User: Which surface does this minibinder cover on its target, a bacterial STAS-like domain-containing protein?

Target: MTQSRVSVAKDFSKYPAGRFIADGPASGEEFRERFLLPALRNNNSLIIELDGTRGYGSSFLEEAFGGAVREGFGPDFVRESIELVTDDESLKEEIYDYIDHGANPE

Starting binder: LIEQLQSLIDLIIDLFRDPKLLEKIQKAVNEIFGNNPEIRQYYPLVDSLIQRIRGAKFGSADYNELVLILSAAVDFVKKKAEEIEAANHN

The two are predicted to dock like this:
Amino acid sequence: MTQSRVSVAKDFSKYPAGRFIADGPASGEEFRERFLLPALRNNNSLIIELDGTRGYGSSFLEEAFGGAVREGFGPDFVRESIELVTDDESLKEEIYDYIDHGANPE
Amino acid sequence: LIEQLQSLIDLIIDLFRDPKLLEKIQKAVNEIFGNNPEIRQYYPLVDSLIQRIRGAKFGSADYNELVLILSAAVDFVKKKAEEIEAANHN
Repeated sequence: MTQSRVSVAKDFSKYPAGRFIADGPASGEEFRERFLLPALRNNNSLIIELDGTRGYGSSFLEEAFGGAVREGFGPDFVRESIELVTDDESLKEEIYDYIDHGANPE
Repeated sequence: LIEQLQSLIDLIIDLFRDPKLLEKIQKAVNEIFGNNPEIRQYYPLVDSLIQRIRGAKFGSADYNELVLILSAAVDFVKKKAEEIEAANHN
């Protein structure tokens, strides 16, 4: 099993926000497709460093992580495939909640 | 140019605390993009985001997300400007 690492702030954007690519240049759809889905499809572990941004859009987070579930990956598989690295425990809980409710985001 | 765009991003981030800065940001965007033809093609994207922020309620989730989207858009323009400068030296 290969383990990869991405820093949202360094490798993607300091301003992760927006749901779809049409919303702006740093959307949840873009992050999901560039980093998260490749790891899930190859059954690789992905370490995601979350610190260093100026914030996270809630639509960004839901589309990136909840959207991975909608692509067909089970929530438990998504949770087990990623390691969230941040000092912000509430951010982790928010992301896990989006994963758990990805199939039914209501 | 690049320093002006970075200063603009810093000002945009202050919208989280002070929505009255939006008019100052609009004026700065108009001036920077008007004076720099190499980034002028990105003005409609940036201007439309400013208009959406103007229509959003301060402190709402929508407002906060739009402030970050605008920051990301100007950062994207800054990176394009950096690429143009790098190409001229390579």

Reply: It covers a patch made mostly of loops: target Tyr15 to Gly18, the region around Pro25, and Arg54 to Gly57, which leads into a helix at Ser58, Ser59 and Phe60. The 90-residue binder lays helix 4 across this patch, with support from helix 1. All structures and outcomes here are computed, so statements about binding describe how good the modelled interface looks, with no experiment behind them.

User: What does Ser71→Ala do in helix 4?

Reply: This variant is predicted to bind more tightly and becomes the running best. Both side chains rest against target Tyr15, and dropping the hydroxyl may suit that aromatic neighbour. The gain comes although binder Glu65 loses its hydrogen bond to the side chain of target Ser59.

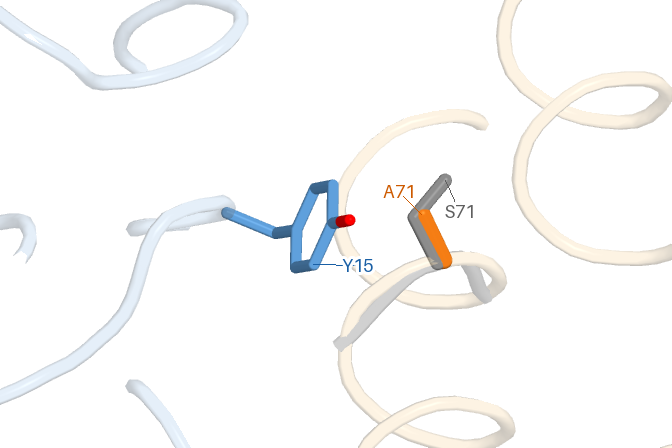
Ser71→Ala beside target Tyr15, with the old side chain gray, the new one orange and the target's residues blue. Dashes in these pictures mark polar contacts in a single prediction; the text goes by what most predictions agree on, which may be fewer bonds.

User: And Asp10→Tyr, in helix 1?

Reply: Predicted binding is weaker, so Asp10 stays. The aspartate grazes target Arg54, whereas tyrosine finds no lasting partner. Losing a negative charge near arginine may be the cost, even though binder Glu65 regains its bond to target Ser59.

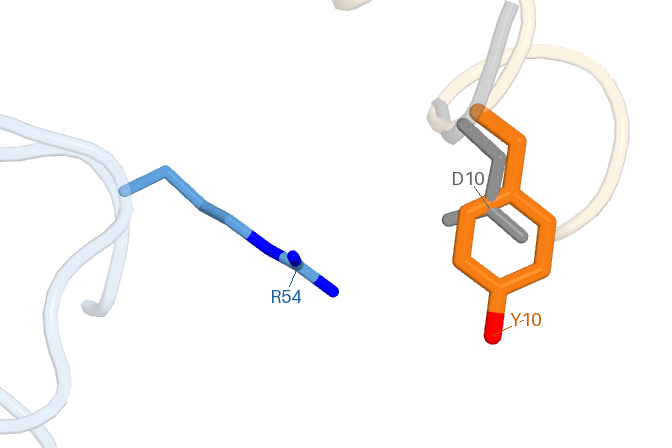
Asp10→Tyr with target Arg54.

User: What about Tyr43→Phe/Val77→Thr, in helices 3 and 4?

Reply: The pair is predicted to be beneficial and is carried forward. Neither position keeps contact with the target, before or after. Elsewhere, binder Glu65 recovers its bond to target Ser59, and binder Ala72 settles against target Tyr15. The effect may be indirect, and neither substitution can be credited alone.

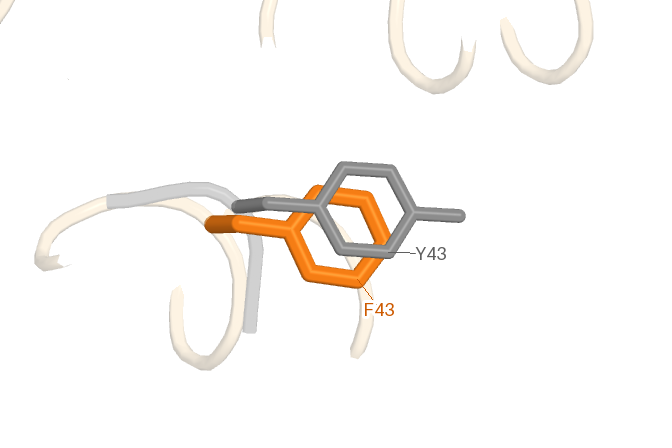
Tyr43→Phe, with no target residue near enough to draw.

User: How does Leu49→Gln/Ala71→Phe fare?

Reply: It is predicted to bind far more weakly and is dropped. In the running best, Leu49 in helix 3 brushes target Asp23 and Ala71 meets target Tyr15, but the variant cannot be placed reliably. Phenylalanine may crowd the tyrosine, or glutamine may disturb the binder's hydrophobic packing.

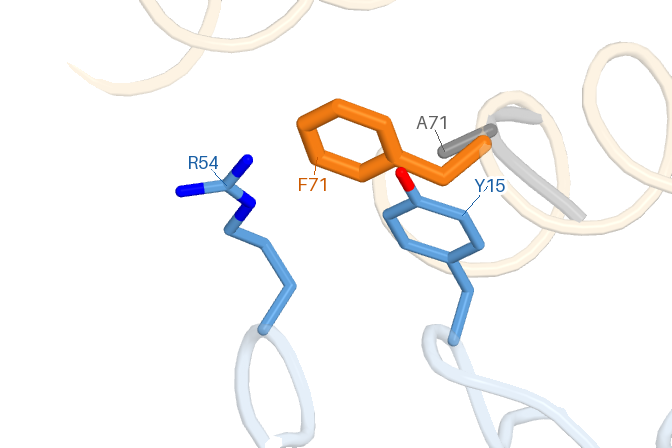
Ala71→Phe with target Tyr15 and Arg54.

User: What happens with Ala72→Trp/Phe76→Val, both in helix 4?

Reply: The prediction is strongly deleterious, and the running best stands. Ala72 lies against target Tyr15 and Pro25, and Phe76 also covers that proline. The variant has no dependable docking arrangement. Tryptophan may be too large for its space, while valine may fall short of the proline.

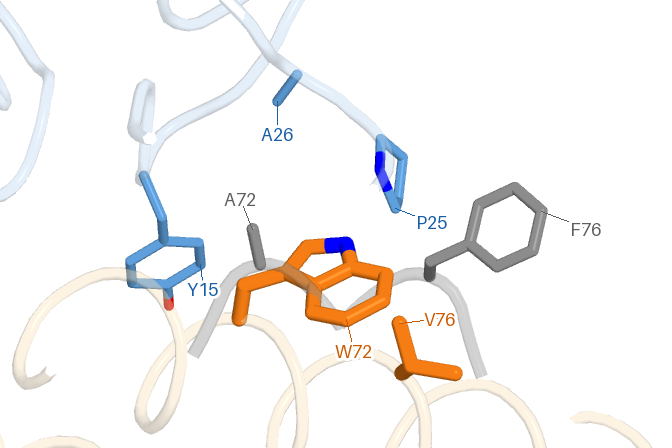
Ala72→Trp/Phe76→Val with target Tyr15, Pro25 and Ala26.

User: And Asp47→Ala, in helix 3?

Reply: It is predicted to be neutral and is not kept. Neither side chain engages the target consistently, which fits the lack of effect.

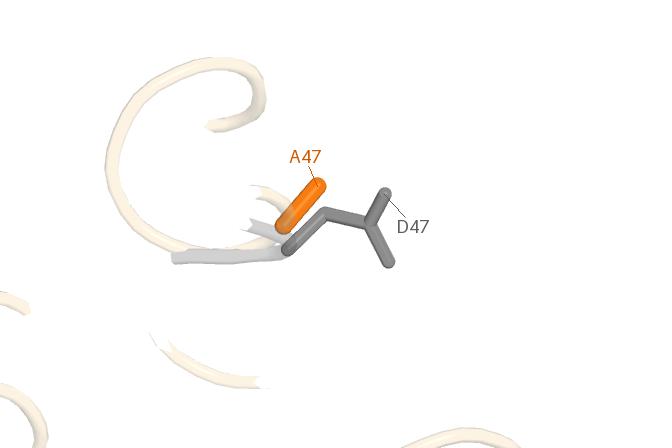
Asp47→Ala, with no target residue within drawing range.

User: What does Glu65→Asn do in helix 4?

Reply: The variant is predicted to bind much more weakly, so Glu65 stays. The glutamate hydrogen-bonds to the backbone of target Gly18, Ser58, Ser59 and Phe60, and to the Ser59 side chain. The start of a helix exposes backbone NH groups and carries a partial positive charge, a natural fit for a carboxylate. Asparagine still touches target Gly57 but bonds only to Ser58, probably because it is shorter and uncharged. Binder Leu68 also loses contact with target Arg54.

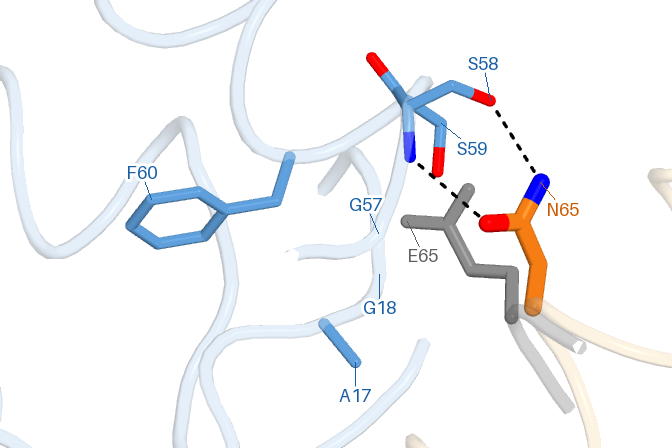
Glu65→Asn with target Ala17, Gly18 and Gly57 to Phe60.

User: And Glu65→His?

Reply: This is predicted to be highly deleterious and is set aside. No trustworthy bound position emerges, so new contacts cannot be described. A mostly neutral ring presumably cannot reproduce the carboxylate's bonds to the target backbone.

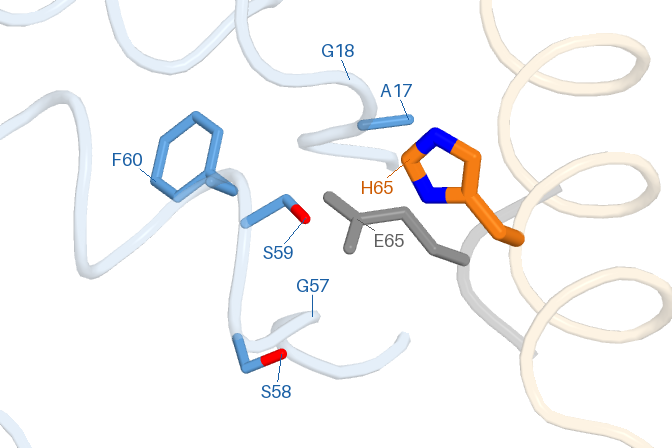
Glu65→His with target Ala17, Gly18 and Gly57 to Phe60.

User: What about Glu65→Val?

Reply: Far weaker binding is expected, and glutamate is retained. The variant's placement is uncertain, but valine's short, nonpolar side chain cannot accept hydrogen bonds, so it would probably leave the target's NH groups without a partner.

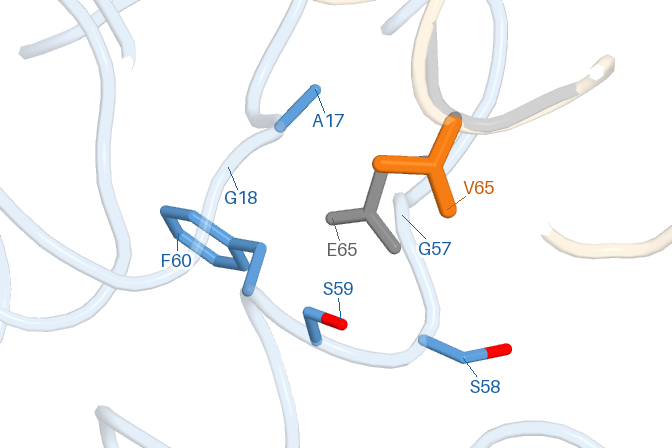
Glu65→Val, overlaid on the earlier design's pose, with target Gly18 and Gly57 to Phe60.

User: How does Ile69→Met, a turn along helix 4, compare?

Reply: It is predicted to bind more tightly and becomes the running best. Methionine keeps isoleucine's contacts with target Ala17 and Gly18 and extends to Asp23. Its longer, flexible chain may follow this surface better. Binder Glu65 also picks up target Ala17, while binder Ala72 eases away from target Tyr15 and Pro25.

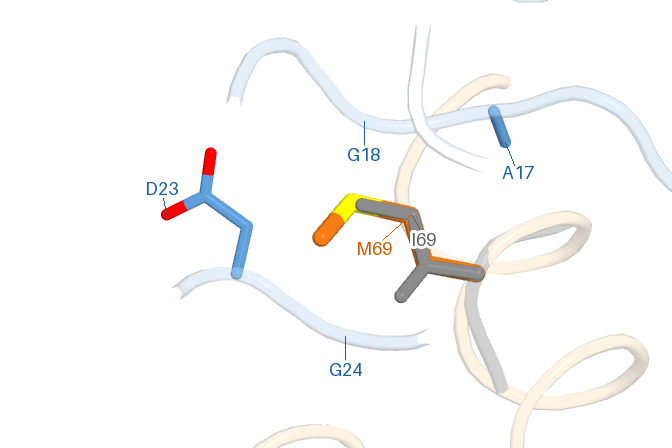
Ile69→Met with target Ala17, Gly18, Asp23 and Gly24.

User: What comes of Glu65→Phe/Ala71→Pro?

Reply: Predicted binding is much weaker, and neither substitution is kept. Where Glu65 bonds to the target backbone and Ala71 meets target Tyr15, the variant offers no reliable arrangement to compare. Phenylalanine cannot make those bonds, and proline may distort helix 4, though their shares cannot be separated.

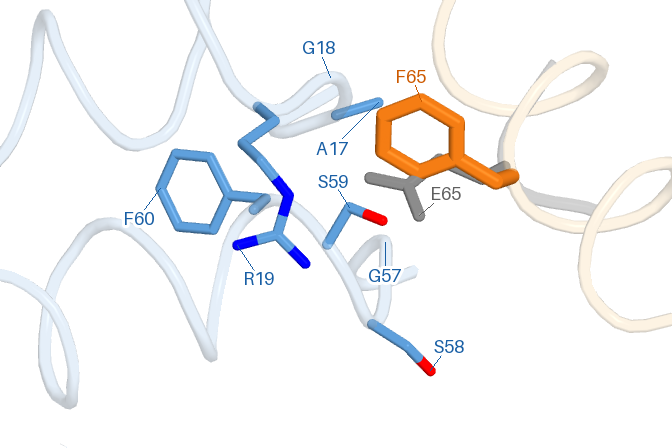
Glu65→Phe, overlaid on the earlier design's pose, with target Ala17 to Arg19 and Gly57 to Phe60.

User: And Leu68→Tyr/Met69→Trp?

Reply: Together they are predicted to be strongly deleterious, leaving the running best unchanged. Leu68 projects from helix 4 among target Tyr15, Ala17, Arg54, Gly55 and Tyr56, while Met69 spans target Ala17, Gly18 and Asp23. The variant does not dock convincingly, perhaps because one or both rings overfill these spaces.

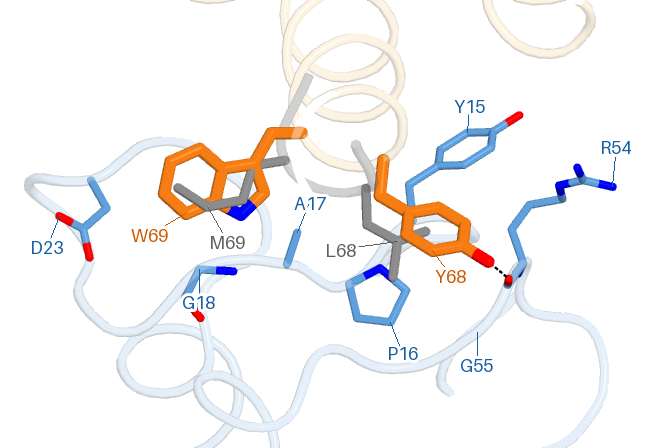
Leu68→Tyr/Met69→Trp with target Tyr15 to Gly18, Asp23, Arg54 and Gly55.

User: What about Ile13→Glu/Phe16→Trp, in helix 1?

Reply: This variant is predicted to bind more weakly and is dropped. Ile13 lies against target Tyr15 and Arg54, and Phe16 only skims the arginine. Glutamate keeps isoleucine's partners, adding a hydrogen bond to Tyr15 and a salt bridge to Arg54, and tryptophan leans on Arg54. However, binder Ile9 loses target Tyr15. The new bonds may not repay that loss and the cost of taking water away from a charge.

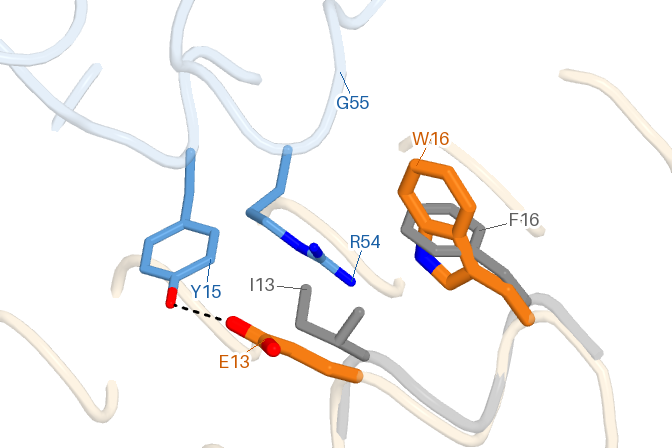
Ile13→Glu/Phe16→Trp with target Tyr15, Arg54 and Gly55.

User: What does Ala72→Ile do?

Reply: It is predicted to bind far more weakly, so alanine stays. Ala72 now only grazes target Tyr15, Pro25 and Ala26, whereas isoleucine presses against them. The added contact may reflect crowding that keeps helix 4 from seating well.

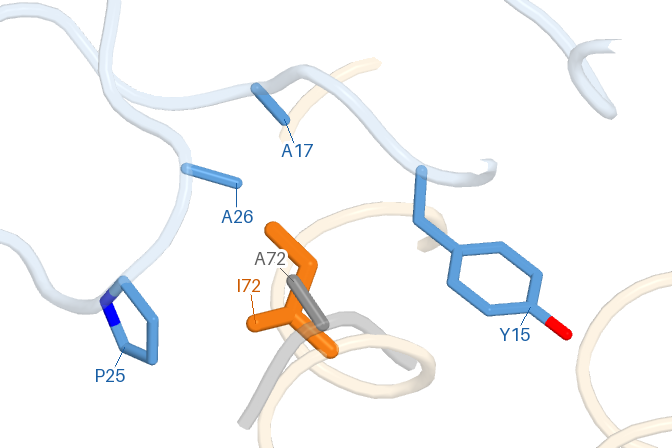
Ala72→Ile with target Tyr15, Ala17, Pro25 and Ala26.

User: How about Leu11→Gln/Ala71→Leu?

Reply: The pair is predicted to be neutral and is not carried forward. Position 11, in helix 1, has no stable target contact either way, and Leu71 meets target Tyr15 as alanine does. Binder Phe16 and Leu45 gain contact with target Arg54 and Gly24 respectively, while binder Ile9 and Ile13 lose their hold on the target. These shifts may cancel out.

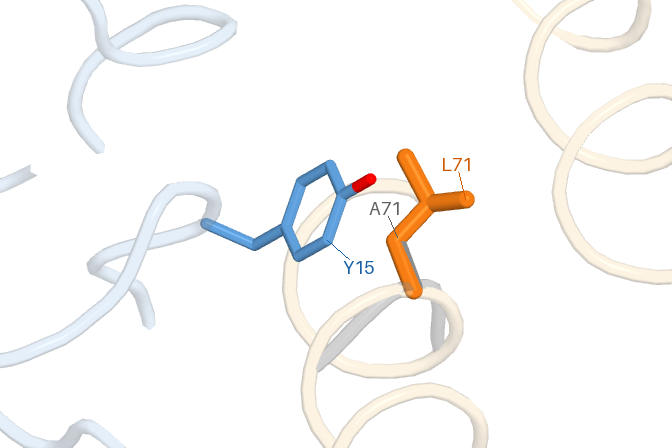
Ala71→Leu with target Tyr15.

User: And Ala72→Leu?

Reply: The substitution is predicted to be deleterious, though less so than isoleucine, and Ala72 remains. Leucine likewise turns light touches on target Tyr15, Pro25 and Ala26 into close packing. Bulk again seems the problem, perhaps eased because leucine branches farther from the backbone.

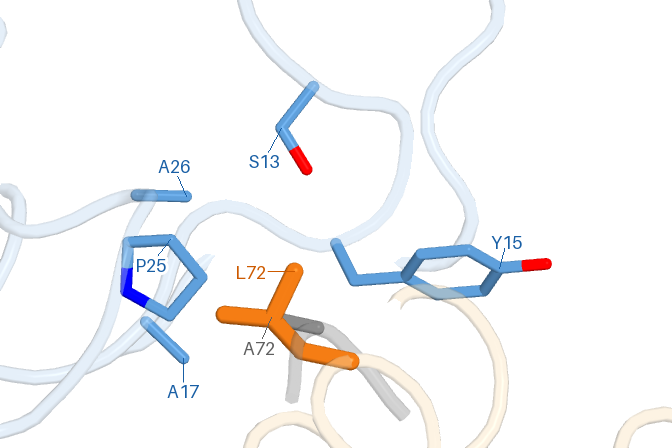
Ala72→Leu with target Ser13, Tyr15, Ala17, Pro25 and Ala26.

User: Which design ranks best overall?

Reply: The one carrying Tyr43→Phe/Ile69→Met/Ser71→Ala/Val77→Thr. It is predicted to bind far more tightly than the start, and its interface is modelled with confidence.

Final binder: LIEQLQSLIDLIIDLFRDPKLLEKIQKAVNEIFGNNPEIRQYFPLVDSLIQRIRGAKFGSADYNELVLMLAAAVDFTKKKAEEIEAANHN

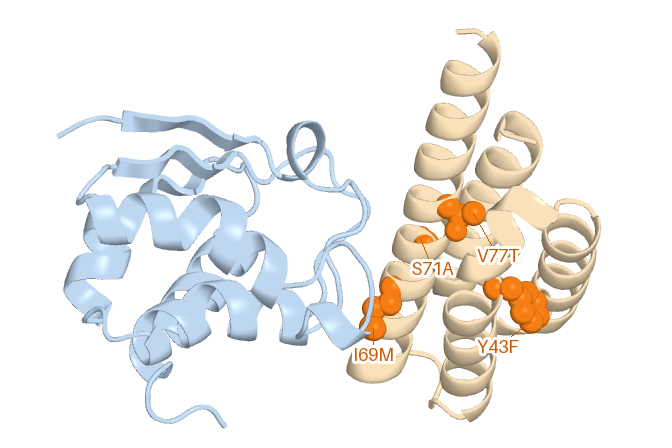
The whole final complex, target pale blue and binder pale orange, with side chains that differ from the start as orange spheres.

User: What does this target want from a binder?

Reply: The predictions favor an interface carried by binder helix 4. Glu65 supplies a carboxylate to the target's helix start, Leu68 fits between the target's loops, flexible Met69 reaches target Asp23, and aromatic Phe76 covers target Pro25. Binder Ile9, Ile13, Ala71 and Asp75 surround target Tyr15. The case for Ile13, Leu68 and Phe76 is less direct, since they change only in pairs, and Ile9 and Asp75 are never varied.

The predictions also favor alanine over serine at binder position 71, where leucine appears tolerated in one pairing, and Phe43 with Thr77 away from the interface. They argue against replacing Glu65, enlarging Ala72 or putting large rings at 68 and 69 together, and against assuming that extra contacts improve a design.